The target was 2,3,4,5-tetrahydropyridine-2,6-dicarboxylate N-acetyltransferase from Listeria, possibly represented by just one domain. Its site comprised strand residues around His16–Leu19, Ala43–Ile46 and Tyr63, neighbouring loops, and helical surfaces including Leu4, Leu10 and Val30. The binder was a 69-residue minibinder. All structures and binding effects were model predictions, and experiments might show something different.

Target sequence: MAPLSYSYELLKDDVHFILAIGNVDDRFEVAKRVMHIPENRYATIIHPDAYVDRTVKIGAGTYISANAAIMHDVSIGHHTSILTGSVIEYESRIGSFVNISPNATLCGNVCVDDISFVGAGASIIQGITLGKRNLIGAGATVIRDVADNSLALGTPAMSKPRKTETTLFNVFF

Starting binder: MSEEKEFFLVIVKLKKQENGIYRLELTEDSDEEDLKELIKALGGSPNINVKKPKDSFRLVAFFAREKKR

In the presence of p.Leu59Phe, predicted binding appeared diminished. On the binder's fourth strand, Leu59 had rested against target His16, Phe17 and Ile18. Phenylalanine reached Ala43 and Ile45 but left Phe17, so the rigid ring perhaps fitted less well than the branched leucine.

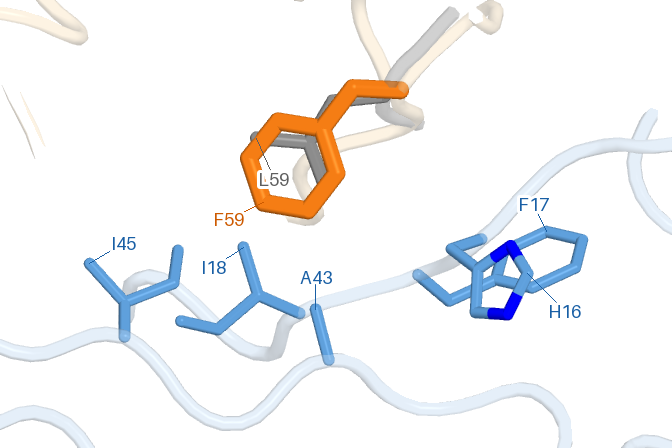
Mutation p.Leu59Phe near target His16, Phe17, Ile18, Ala43 and Ile45, with the old side chain gray, the new one orange and target residues blue. In every panel, a dashed line is a polar contact in that particular model; the text counts only contacts that most of the models share.

Swapped into the working design, p.Leu38Gln impaired modelled binding. Leu38, in the binder's first helix, had only grazed target Ala20, and glutamine made no lasting contact. Binder Ser45 and Lys52 gained hydrogen bonds to target His47 and His16, so the contacts left the decline unexplained.

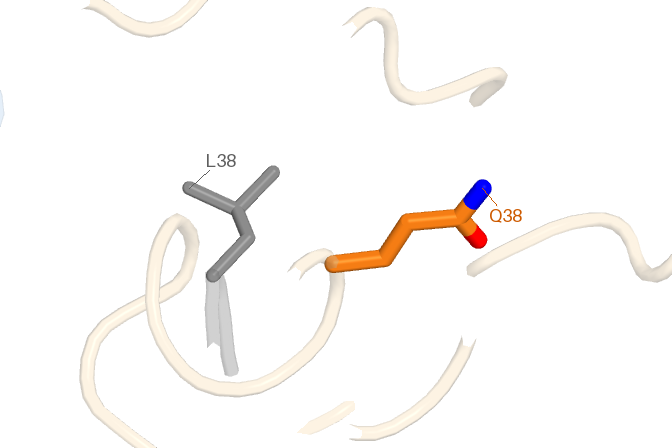
Mutation p.Leu38Gln, with the old binder laid onto the new pose and no target residue close enough to draw.

When edited by p.Gly43Glu + p.Phe63Tyr, the binder was predicted to bind less strongly. Its loop residue Gly43 had skimmed target Tyr63 and Ser65, while its fourth-strand Phe63 had lain against target Ala20. The variant could not be placed reliably. Replacing glycine may have crowded the loop, but neither mutation could be blamed individually.

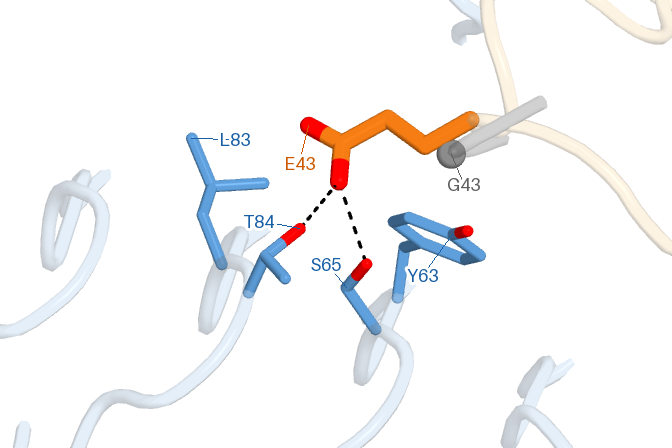
Mutation p.Gly43Glu near target Tyr63, Ser65, Leu83 and Thr84.

With p.Leu42Ile + p.Leu59Ala present, computed binding appeared reduced. In the binder's loop, Ile42 preserved leucine's packing and backbone hydrogen bond with target Tyr63. Ala59, however, left target Phe17 and only brushed His16 and Ile18, although binder Ala41 newly met target Ala20. Lost hydrophobic bulk at 59 was the likelier cause, though it was not tested alone.

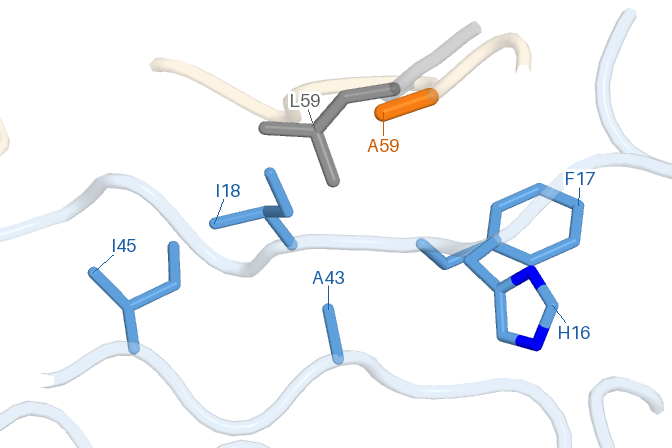
Mutation p.Leu59Ala near target His16, Phe17, Ile18, Ala43 and Ile45.

Introduced into the working design, p.Ile48His boosted predicted binding. On the binder's third strand, Ile48 had touched only target Ile45. Histidine kept that contact and added His47 and Tyr63, while binder Leu59 slipped away from target His16. A flat, polar ring plausibly suited these aromatic neighbours better than an aliphatic branch. The mutation was carried forward.

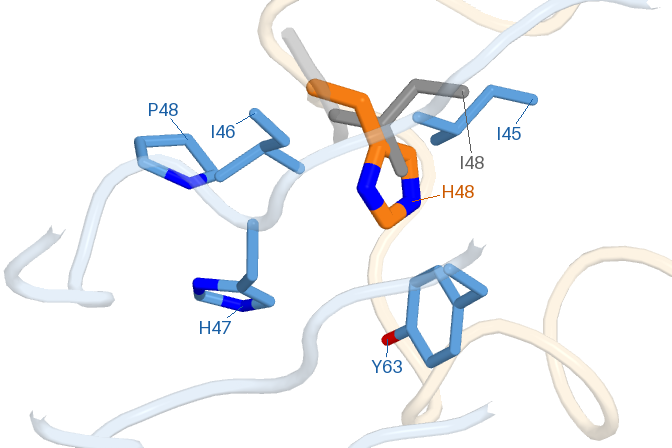
Mutation p.Ile48His near target Ile45, Ile46, His47, Pro48 and Tyr63.

Edited by p.Lys5Arg + p.Asn47Met, the binder was expected to bind about as strongly. On its first strand, Arg5 reproduced lysine's packing and salt bridge with target Asp26, suggesting that either positive side chain served. Third-strand Met47, like asparagine, hardly reached target Pro48. Neither mutation was kept.

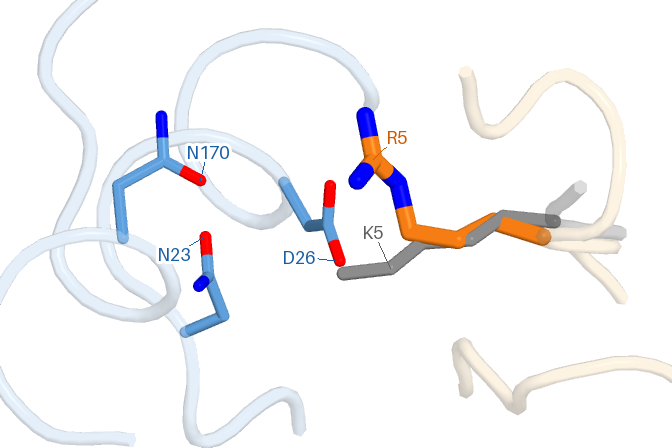
Mutation p.Lys5Arg near target Asn23, Asp26 and Asn170.

In the presence of p.Phe62Met, modelled binding appeared weaker. From the binder's fourth strand, Phe62 had filled a largely hydrophobic pocket of target Leu4, Ser7, Phe17, Leu19, Val30, Val34 and Ile37. Methionine retained the backbone hydrogen bonds to Ile18 and Ala20 but lost Ser7, Val30 and Ile37, and binder Lys5 stopped packing against target Asp26. The slender chain probably underfilled a space suited to a broad ring.

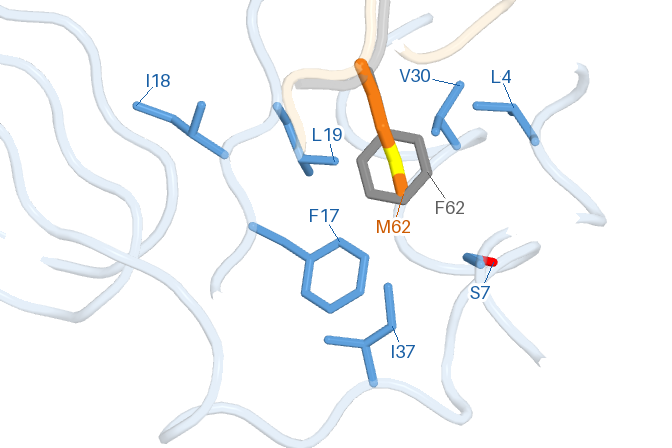
Mutation p.Phe62Met near target Leu4, Ser7, Phe17, Ile18, Leu19, Val30 and Ile37.

Swapped into the working design, p.Phe8Tyr + p.Asn49Arg strengthened computed binding. First-strand Tyr8 lay against target Met1, as phenylalanine had. Third-strand Arg49 kept asparagine's packing and backbone pairing with target Ile46, while adding packing on Pro48 and hydrogen bonds to the backbone of Pro48 and Ala50. Elsewhere, binder Pro53 met target His16, and binder Ile21 left target Pro48. Arginine's reach and hydrogen-bond donors offered a plausible explanation, but the pair was not separated. Both mutations were carried forward.

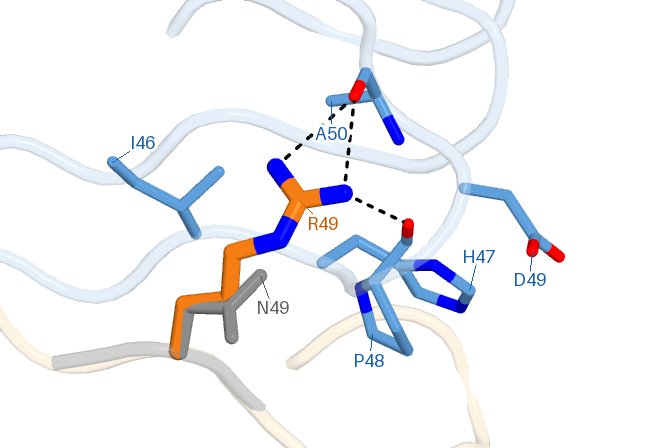
Mutation p.Asn49Arg near target Ile46, His47, Pro48, Asp49 and Ala50.

When edited by p.Leu9Tyr + p.Asp34Ile, the binder was predicted to bind far less strongly. First-strand Leu9 had nestled among target Ala2, Pro3, Leu4, Tyr6, Ser7 and Leu10. Tyrosine lost Leu4, Ser7 and the backbone hydrogen bond to Ala2. In the first helix, Ile34 lost aspartate's faint contact with target Met1. Binder Ile11 and Leu42 also left target Leu10 and Ile45, respectively. An oversized ring may have displaced the strand, though the helix mutation could have contributed.

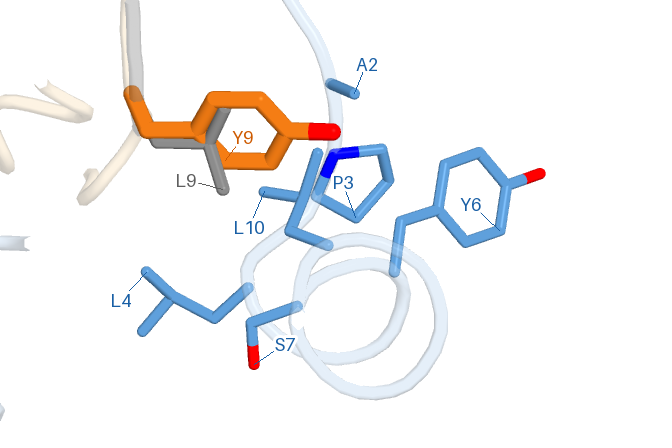
Mutation p.Leu9Tyr near target Ala2, Pro3, Leu4, Tyr6, Ser7 and Leu10.

With p.Asn47Tyr + p.Glu66Pro present, predicted binding appeared essentially unaffected. Binder Tyr47 remained at the fringe of target Pro48, and fourth-strand position 66 made no stable contact as either residue. Binder Ile21 regained target Pro48, while binder Leu42 lost target Ile45. Both mutated positions seemed peripheral, and the working design stayed unchanged.

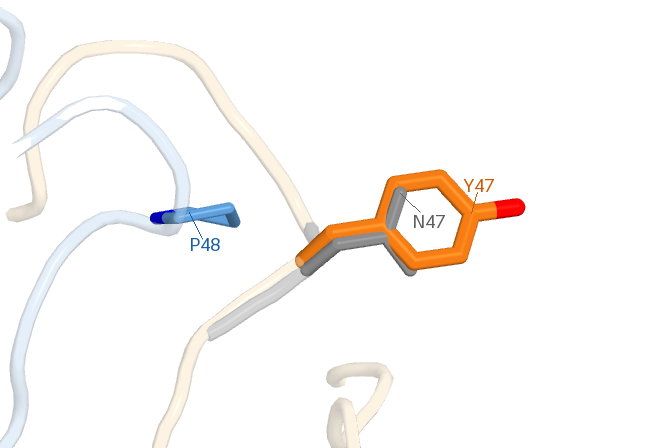
Mutation p.Asn47Tyr near target Pro48.

Placed in the working design, p.Val60Ala impaired modelled binding. Fourth-strand Val60 had covered target Leu10, Val15 and Phe17. Alanine kept the backbone hydrogen bonds to His16 and Ile18 but packed only against Phe17. Binder Leu9 and Val10 also lost packing near the target's N-terminus, while binder Lys54 gained a salt bridge to target Asp14. Strand pairing apparently could not make up for the missing hydrophobic bulk.

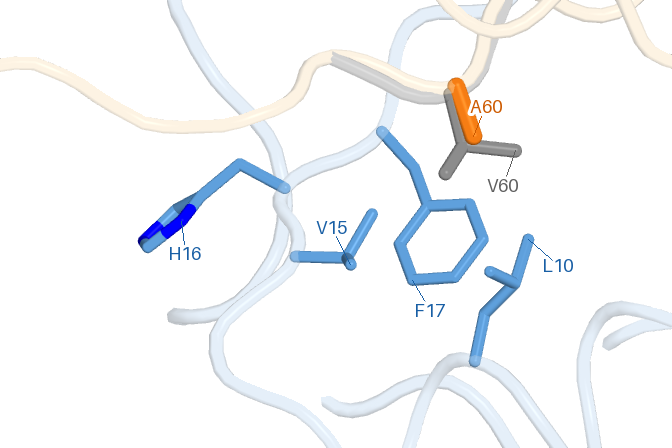
Mutation p.Val60Ala near target Leu10, Val15, His16 and Phe17.

Edited by p.Arg49Ile, the binder was expected to bind less strongly. Ile49 still paired with target Ile46 and packed against Ile46 and Pro48, but the hydrogen bonds to the Pro48 and Ala50 backbone disappeared. Binder Pro53 and Phe57 also left target His16 and Ala43, respectively. This single change suggested that arginine's polar tip supplied something that packing alone could not.

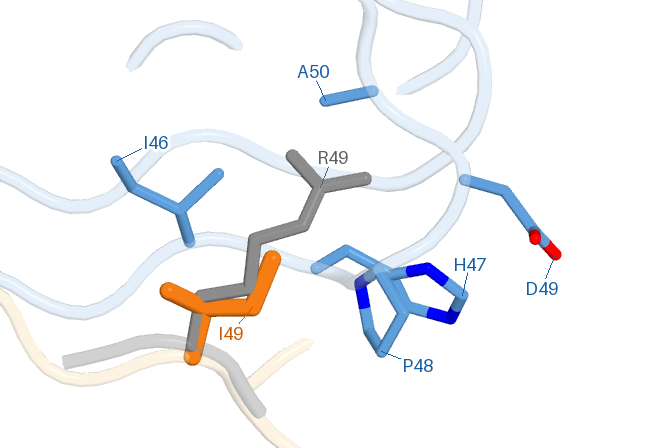
Mutation p.Arg49Ile near target Ile46, His47, Pro48, Asp49 and Ala50.

In the presence of p.Ala61Val, computed binding appeared diminished. Fourth-strand Ala61 had lightly touched target Ile18 and Ala20. Valine packed against Ile18, but binder Leu42 lost target Ile45. The extra bulk may have nudged neighbouring parts of the interface, although the contacts gave no firm explanation.

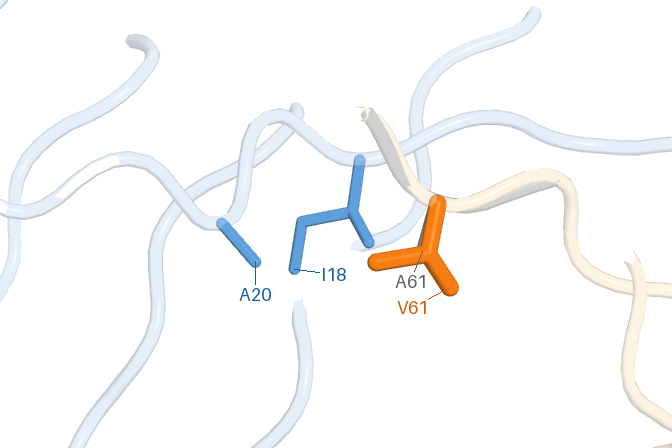
Mutation p.Ala61Val near target Ile18 and Ala20.

Swapped into the working design, p.Glu3Pro + p.Phe7Trp weakened predicted binding. Binder loop position 3 made no lasting contact before or after. First-strand Phe7 had lain against target Leu4, Asp26, Glu29, Val30 and Arg33, and tryptophan traded Glu29 for Ile21. Binder Val10 and Leu42 lost target Met1 and Ile45, respectively. The larger ring perhaps disturbed the fit, but an effect of proline could not be excluded.

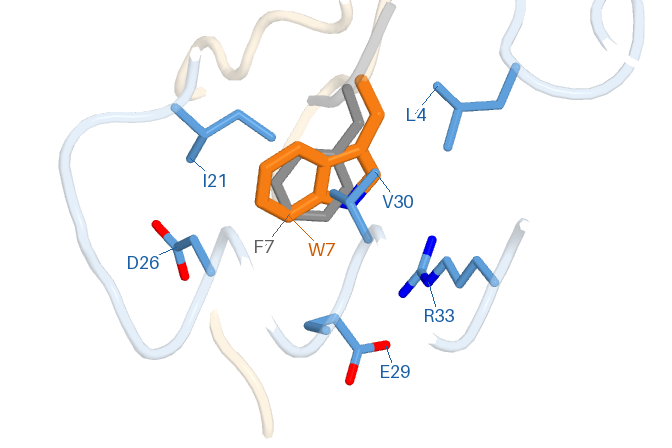
Mutation p.Phe7Trp near target Leu4, Ile21, Asp26, Glu29, Val30 and Arg33.

When edited by p.Leu59Arg + p.Ala61Val, the binder was predicted to bind less strongly, and its pose shifted. Arg59 abandoned leucine's contacts with target Phe17, Ile18 and Ile45, instead forming a salt bridge with Asp13, touching Val15 and pairing with His16. Val61 went from alanine's marginal contacts to packing against Leu10, Val15 and Phe17 and pairing with His16 and Ile18. These had been the roles of binder Arg58 and Val60, suggesting that the strand slipped by one residue, perhaps to keep the charge off a hydrophobic surface. Binder His48, Pro53 and Phe57 found new contacts, but Phe7 lost target Arg33, and Leu9 lost target Ser7 and Leu10.

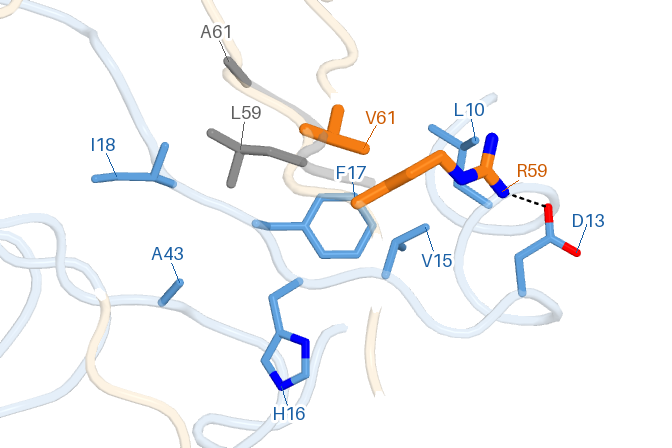
Mutations p.Leu59Arg + p.Ala61Val near target Leu10, Asp13, Val15, His16, Phe17, Ile18 and Ala43.

The best design overall carried p.Phe8Tyr + p.Ile48His + p.Asn49Arg. Its predicted binding was far better than that of the starting binder, and its interface was modelled with confidence.

Final binder: MSEEKEFYLVIVKLKKQENGIYRLELTEDSDEEDLKELIKALGGSPNHRVKKPKDSFRLVAFFAREKKR

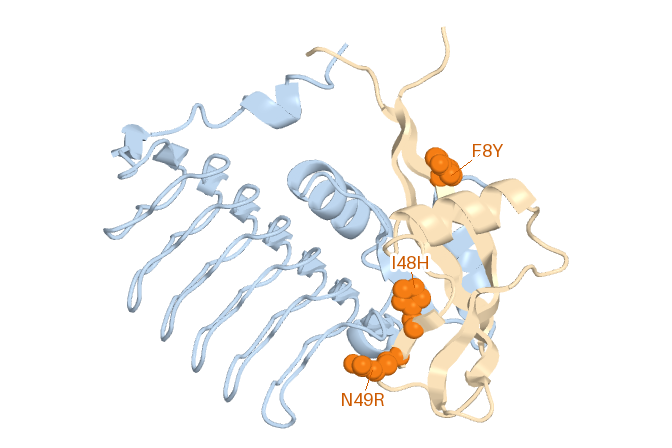
The whole final complex, with the target pale blue, the binder pale orange and side chains differing from the start shown as orange spheres.

For this target, the predictions favored a binder whose strands paired with the backbone at target Ala2, His16–Ala20, Thr44 and Ile46, supported by closely fitted hydrophobic side chains. On the binder, that meant phenylalanine in the pocket at 62, valine at 60, leucine at 59 and a small alanine at 61. Leu9 and Phe7 covered the target's helices, although their replacements were tested only in pairs. Toward target Ile45–Ala50 and Tyr63, the predictions favored histidine's ring at binder position 48 and arginine's long, hydrogen-bonding side chain at 49. Positive residues at 5 and 58 complemented target Asp26 and Asp13, while 47 and 66 appeared tolerant.

The predictions disfavored trimming 60 or 62, enlarging 61, putting a ring at 59, and replacing Leu38 with glutamine or Arg49 with isoleucine. Less certainly, they argued against larger rings at 7 and 9, alanine or arginine at 59, and glutamate at 43 together with tyrosine at 63.